The target is glutamate racemase from Vibrio vulnificus.

Target sequence: MESSNQPNVLIFDSGVGGLSVFQEINKRLPEVNYYYLFDNQAYPYGELSQETLLARVEALVVKMTQQFAIDLVVIACNTASTIVLPTLRAKLPIPVVGVVPAIKPASLLANRAVGLIATPATVTRQYTHDLIRDFAHEKEVELLGSTRLVDIAEEKLRGRQVDQQELAMILKPMKHKVDVAVLGCTHFPLLKEEIQQVLGDEIILVDSGEAIARRVQSLLHQLSPQSTKTPWRIFSTAQPWDEAALNGSLKTMGFNAIELYPL

Starting nanobody binder, numbered sequentially along its chain: QVQLVESGGGLVQPGGRLRLSCAASGFTFRLFSMQWYRQSPGTERELVAAILSDGTVIDYGDSVKGRFTISRDNAKTTVYLEMNSLKPEDTATYYCSADDPLAQYWGRGTQVTVSS

Structure prediction before any mutation:
């Protein structure tokens, strides 16, 4: 019991998909005080203007970091990361880590073809096409954008079973076409076992969670944490649908029940 | 190896203008957000302006709004800061910065001095 001090880490997402990032960080760093915040009031972030998105994320993250003595922030949203990092890094005296689709490592692993499974917004963004052009131009690349796949992950977190036939229909464009598939939304690693079963054991699934966890570990190694161990807390800017079922899953992950955190 | 090399600083009279340049190498420039910061002795480094990978400008700091303009040339892998109507208060070391989601990179800085 000599290591009583633990860093306070904030994981921010627009929804609960960032729990996949939390799980990867927690595997590597179990002695952390986790604070998870999702902006349920403004979900989905793909539909917000850049100005609104920046203003909301800045206000929420700054407020949370001041209230809870946060030592490191993870922005676990691909949409938000490309917009908010310069502003957050300028305003905060602590490290801020973002996310990006793992196209480069997937291309290095692939022999033939890379798949990108993401939201429609991510698939159509010029940033995504620039990543493909720069890191995967010598490979065939298959793109799949699905909003329904996000909903399936949200339903699974609320204790609902994944319909394997529906999942197979969504993933049909990927099956037999790629040897590595990128899970390009933080929701999708929550469905990793189901996606693997549909796509087959020969397909390698890649996400950004492990790279994020390594970076967080490297940064926290440089800190002298001041906080004692506290329960893990999760906050939402508005009441999520089927909150009781969601709280059931959160409890098994080690979190207290969701606290409201209105902007 | 990521390298950011600022240039274009110098001594200028109040009301004058300067153009700073930051030549970047060692990374895929068009994928990064680029920033200009400045720092005077005895102060904290402050964000002057940022330009996202898609070209969106984030205007930061009321003291420079309307006088300074950030821009980028992806073909030349260079970010610029056009500084007009310079004041003695703009005297600082100006730093170029590049962000990717996992890290932030810095140049060595270029000195701007606004004095009679």
């Amino acid at each position: 019991m000599e290591s009583s001090n633990q860093p306070n880490v904030l994981i921010f997402d627009s929804g609960v998909g960032g729990l996949s990032v939390f799980q990867e960080i927690n595997k590597r760093l179990p002695e952390v005080n986790y604070y998870y915040l999702f902006d349920n009031q403004a979900y989905p972030y793909g539909e917000l203007s850049q100005e609104t998105l920046l203003a909301r994320v800045e206000a929420l993250v700054v407020k949370m970091t001041q209230q809870f003595a946060i030592d490191l922030v993870v922005i676990a949203c691909n949409t938000a990361s490309t917009i908010v990092l310069p502003t957050l890094r300028a305003k905060l005296p602590i490290p801020v880590v973002g996310v990006v689709p793992a196209i480069k490592p997937a291309s290095l692993l692939a022999n033939r073809a890379v798949g990108l499974i993401a939201t429609p917004a991510t698939v159509t963004r010029q940033y995504t096409h620039d990543l493909i052009r720069d890191f995967a131009h010598e490979k065939e690349v298959e793109l799949l954008g699905s909003t329904r796949l996000v909903d399936i992950a949200e339903e699974k977190l609320r204790g609902r079973q994944v319909d394997q036939q529906e999942l197979a229909m969504i993933l049909k464009p990927m099956k037999h076409k790629v040897d590595v598939a990128v899970l390009g939304c933080t929701h999708f690693p929550l469905l990793k076992e189901e996606i693997q079963q549909v796509l087959g054991d020969e397909i390698i699934l890649v996400d950004s969670g492990e790279a994020i966890a390594r970076r967080v570990q490297s940064l926290l190694h440089q800190l002298s944490p001041q906080s004692t161990k506290t329960p893990w807390r999760i906050f939402s800017t508005a009441q999520p649908w089927d909150e009781a079922a969601l709280n059931g899953s959160l409890k098994t992950m080690g979190f207290n029940a969701i606290e409201l955190y209105p902007l | 190896q990521v390298q950011l090399v600022e240039s274009g600083g110098g001594l200028v009279q109040p009301g004058g203008r300067l153009r700073l340049s930051c030549a970047a190498s060692g990374f895929t420039f068009r994928l990064f957000s680029m920033q200009w910061y400045r720092q005077s002795p005895g102060t904290e480094r402050e964000l002057v302006a940022a330009i996202l990978s898609d070209g969106t400008v984030i205007d930061y700091g009321d003291s420079v709004k309307g006088r300074f303009t950030i821009s980028r040339d992806n073909a030349k892998t260079t970010v610029y800061l056009e500084m007009n109507s310079l004041k003695p208060e703009d005297t600082a070391t100006y730093y170029c910065s590049a962000d990717d989601p996992l890290a932030q990179y810095w140049g060595r800085g270029t000195q701007v001095t606004v004095s009679s």

Every structure and binding outcome here is computed rather than measured.

## Variant 1

How does the binder's affinity change with S33->T/I58->V? It is predicted to be far lower than that of the reference, the best design so far, which here is the starting one.

In CDR1, T33 rests on target P86, which serine only grazed. In CDR2, the shorter V58 loses isoleucine's contact with target L54. Other contacts go too, including binder D54's hydrogen bond to target Q50. Either replacement could be responsible.

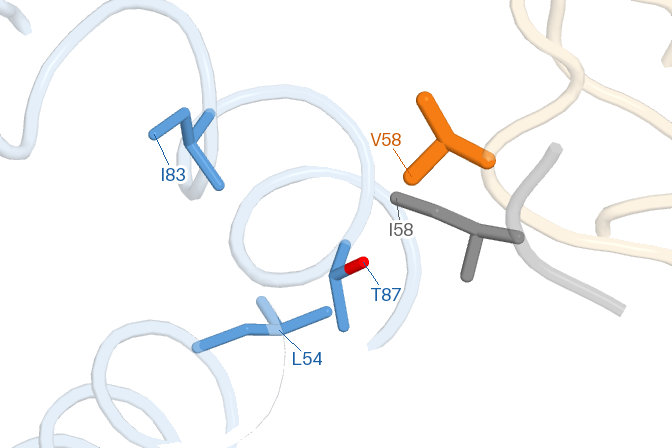
I58->V near target L54, I83 and T87, with the old side chain gray, the new one orange and target residues blue. Each close-up shows one of several predicted models, with close polar atoms joined by dashes; a bond that most other predictions lack is treated as absent in the text.

## Variant 2

Does Q104->A make the binder less sticky? Yes, much less, according to the prediction.

Q104 in CDR3 lies against target R89, and with alanine the complex cannot be modelled reliably. The longer side chain may support the loop, though this contact alone hardly explains so large a loss.

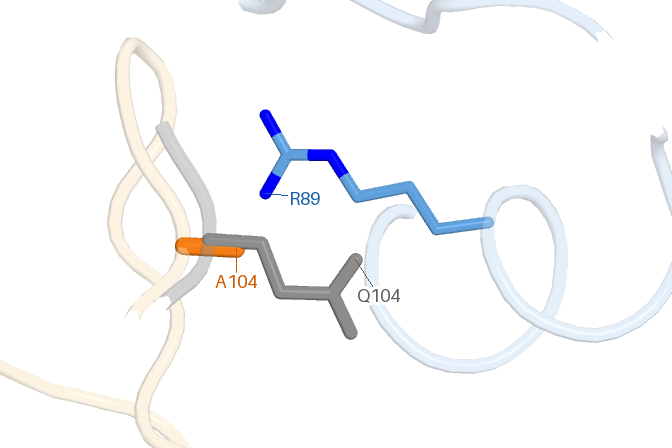
Q104->A beside target R89.

## Variant 3

Does D99->W hurt or help? It hurts predicted binding badly.

D99 in CDR3 forms a salt bridge with target R89. Tryptophan removes the negative charge and adds considerable bulk, either of which could explain why no dependable binding arrangement emerges.

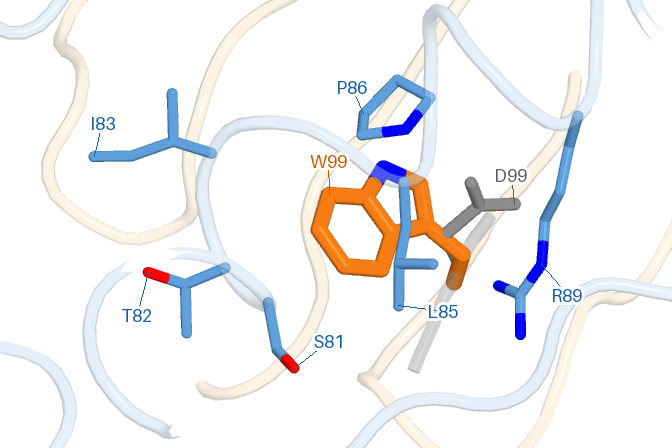
D99->W near target L85, P86 and R89.

## Variant 4

Is binding favoured by D54->Y? No, modelled binding is weaker.

D54 in CDR2 hydrogen-bonds to target Q50. Tyrosine instead lies against target Q126 and Y127 and bonds to the latter's backbone. The new contacts apparently do not make up for the short polar link they replace.

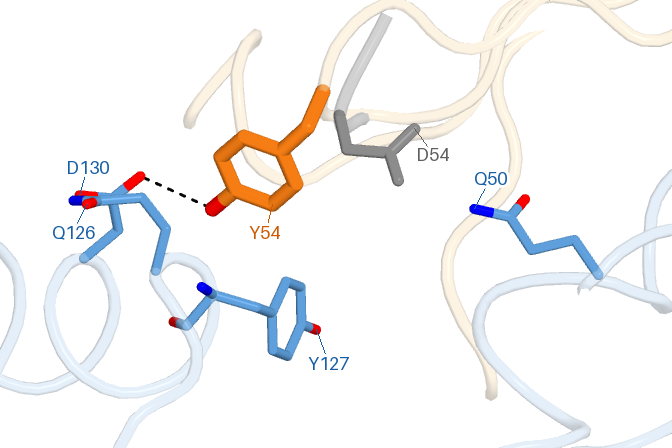
D54->Y among target Q50, Q126, Y127 and D130.

## Variant 5

How would a binder with L31->F/I58->P compare with the reference? Its expected affinity is lower.

L31 in CDR1 sits against target Y127, D130, L131 and F135. Phenylalanine keeps these neighbours and adds target D134, which binder T28 stops touching. P58 only brushes target L54. Weaker packing at 58 is a plausible cause, but the two effects cannot be separated.

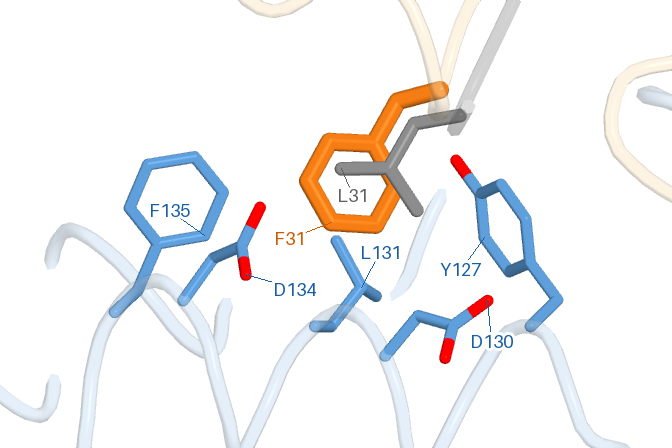
L31->F among target Y127, D130, L131, D134 and F135.

## Variant 6

Is the binder less sticky with P101->I? Yes, the prediction is a steep drop.

P101 in CDR3 nestles against target G98, V99 and V100, while its backbone hydrogen-bonds to target R89 and the backbone of G98. With isoleucine, the binder's placement becomes uncertain. Proline's compact ring probably both fits the space and holds the loop in shape.

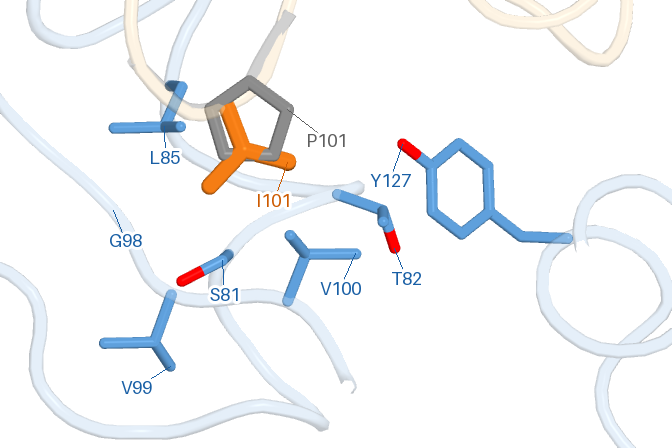
P101->I near target G98, V99 and V100.

## Variant 7

Does L102->Y help or hurt? It helps predicted binding, and this variant becomes the reference.

L102 in CDR3 touches target R215 and bonds to it through the backbone. Tyrosine preserves both interactions and also reaches target V100 and I212. The gain likely comes from the ring covering hydrophobic surface that leucine leaves unused.

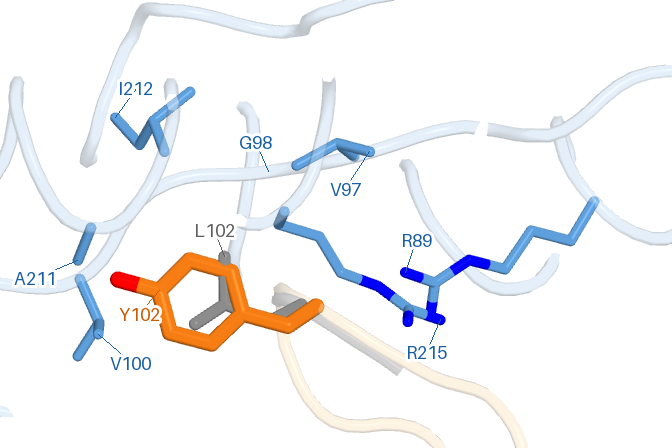
L102->Y near target V100, I212 and R215.

## Variant 8

Does R30->S/Y102->R favour binding? It strongly disfavours it in the model, which finds no trustworthy complex.

R30 in CDR1 forms a salt bridge with target D134, although it also lies near the like charge of target R133. Serine gives up both. Arginine at 102 swaps the ring for a positive charge where target R215 could repel it. Neither replacement can be blamed alone.

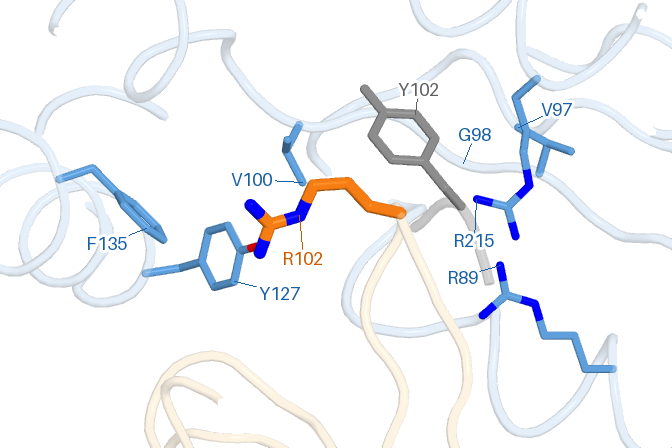
Y102->R with target R89, V97, V100 and R215.

## Variant 9

What happens to affinity if the only difference is Y102->G? Computed affinity falls sharply.

Glycine keeps the backbone hydrogen bond to target R215 but loses all of the ring's packing against target V100, I212 and R215. That bond alone seems insufficient, and glycine may also loosen the loop.

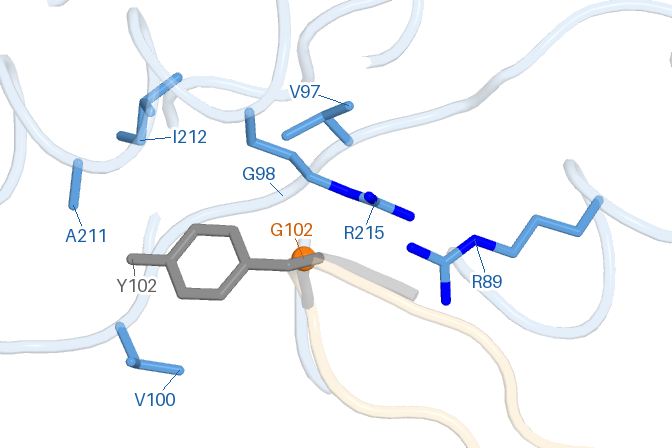
Y102->G near target V100, I212 and R215.

## Variant 10

Does I58->Y cost the binder stickiness? Yes, a great deal is predicted to be lost.

In the current reference, I58 touches target P86, whereas tyrosine lies against target L54. The contacts leave the size of the loss unexplained. Since the valine and proline variants also fare poorly, isoleucine's particular shape may matter.

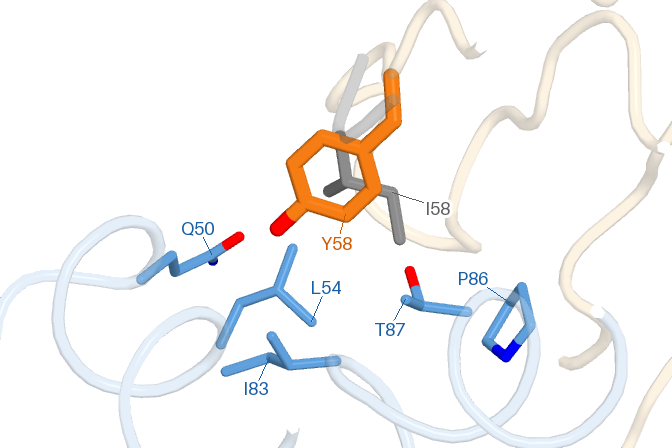
I58->Y near target L54, I83 and P86.

## Variant 11

Is T28->N/A103->Y a help or a hindrance? It is a predicted help, and both replacements join Y102 in the new reference.

In CDR1, T28 simply touches target D134, while asparagine's amide hydrogen-bonds to it and the residue also reaches target F135. Binder L31 gains contact with D134 too. In CDR3, Y103 gives up alanine's backbone bond to target R89 but lies against target R215, whose flat charged group suits an aromatic neighbour. Either change, or both, may supply the gain.

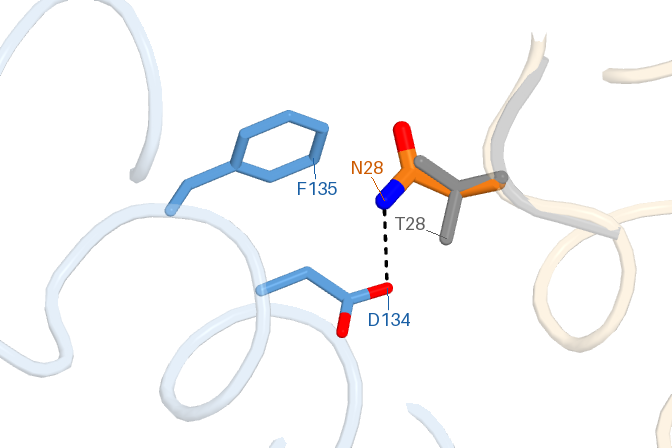
T28->N beside target D134 and F135.

## Variant 12

Does D99->T/P101->F favour or disfavour binding? It heavily disfavours modelled binding.

Binder F101 retains proline's contacts and backbone bonds and adds target S81, T82, L85 and Y127. T99 touches target L85 but loses the salt bridge to target R89. The missing charge or the loss of proline's rigidity may outweigh the extra packing, so more contacts need not mean a better design.

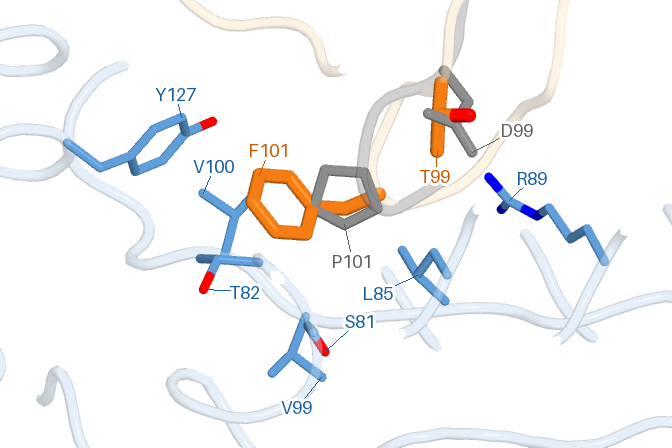
D99->T/P101->F among target T82, L85, R89, V100 and Y127.

## Variant 13

How does affinity with L52->Q compare with the reference? It is expected to be much lower.

L52 in CDR2 covers target I83 and P86. Glutamine abandons them and hydrogen-bonds to target Q50. An extra polar link is probably poor compensation for uncovering a hydrophobic patch.

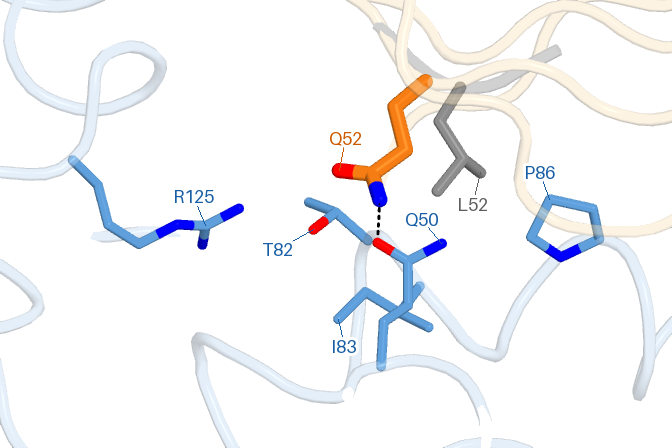
L52->Q near target Q50, I83 and P86.

## Variant 14

Does S53->T/Y102->F leave the binder less sticky? No, it is predicted to be stickier, and this variant becomes the reference.

In CDR2, threonine, with its extra methyl group, settles against target Y127, which serine only skims. F102 keeps tyrosine's contacts with target V97, I212 and R215 and its backbone bond, exchanging target V100 for A211. Binder D99 stops packing against target R89 but keeps the salt bridge. The hydroxyl at 102 appears dispensable, though neither replacement can take sole credit.

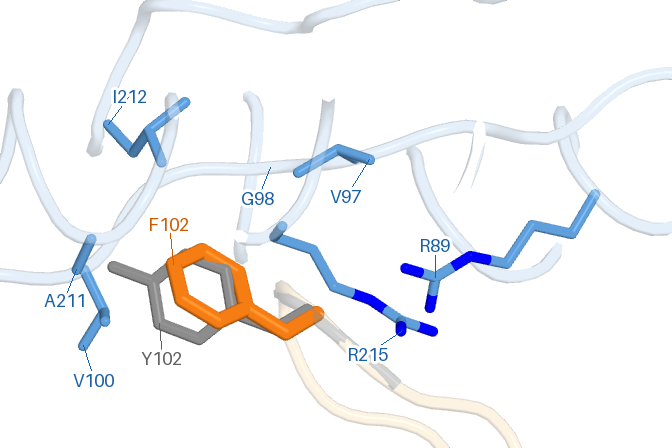
Y102->F among target V97, V100, A211, I212 and R215.

## Variant 15

Does F102->D/Q104->I hurt or help? It hurts severely in the prediction, leaving no reliable bound structure.

Aspartate removes the ring from target V97, A211 and I212 and brings a charge to a largely hydrophobic site, which probably costs more than any attraction to target R215 returns. Binder Q104 only grazes target R89 in this reference, yet its replacement may contribute, given the earlier result with alanine.

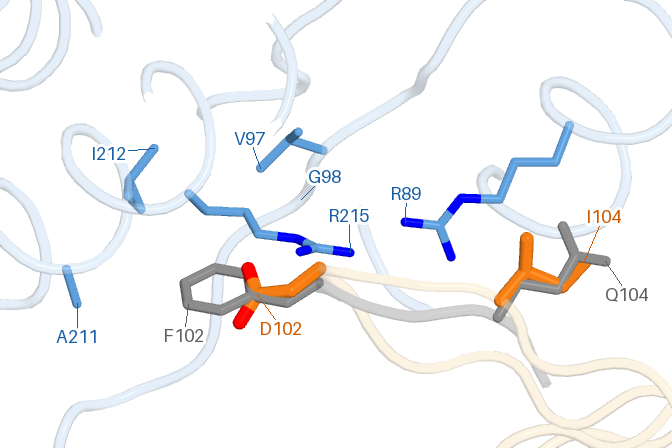
F102->D/Q104->I near target R89, V97, I212 and R215.

## Variant 16

Is binding favoured by P101->L/Y103->L? No, computed binding is far weaker, and the binder has no convincing placement.

The pair removes the proline fitted against target G98, V99 and V100 and the ring lying on target R215. Losing proline could be enough, as it is with isoleucine, but the effect of L103 is not isolated.

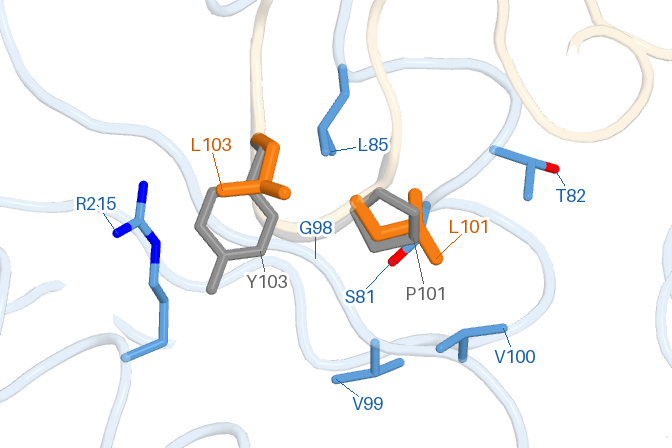
P101->L/Y103->L near target G98, V99, V100 and R215.

## What the target wants

The best design is variant 14, carrying T28->N/S53->T/L102->F/A103->Y relative to the start. It is predicted to bind far better than the starting binder, with a confidently modelled interface.

Its sequence: QVQLVESGGGLVQPGGRLRLSCAASGFNFRLFSMQWYRQSPGTERELVAAILTDGTVIDYGDSVKGRFTISRDNAKTTVYLEMNSLKPEDTATYYCSADDPFYQYWGRGTQVTVSS

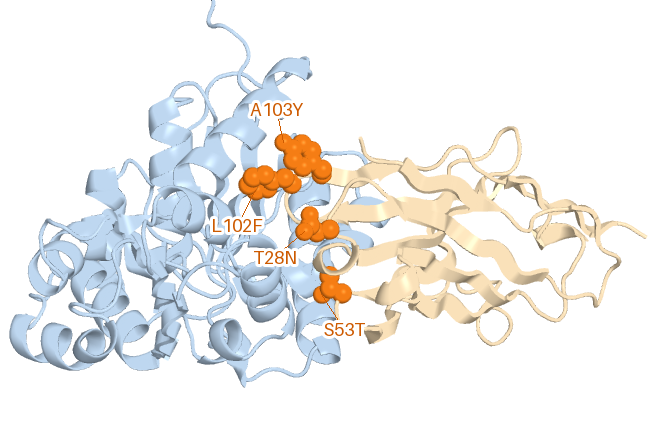
The whole final complex, with the target pale blue, the binder pale orange and side chains that differ from the start as orange spheres.

The predictions favour a CDR3 with aspartate at 99 to pair with target R89, proline at 101 against target G98 to V100, an aromatic ring at 102 by target I212 and R215, and glutamine kept at 104. In CDR2 they favour hydrophobic L52 and I58 on the surface around target L54, I83 and P86, with short, polar D54 bonding to target Q50.

Binder N28 at target D134, T53 at target Y127 and Y103 at target R215 also appear suitable, though each arrives with a second replacement. L31 stays against target Y127, L131 and F135.

The predictions argue against losing the charge at 99 or the proline at 101, stripping the side chain from 102 or 104, making 52 polar, and putting tyrosine at 54 or 58. Charge at 102 also looks unfavourable, although it is only tried in pairs.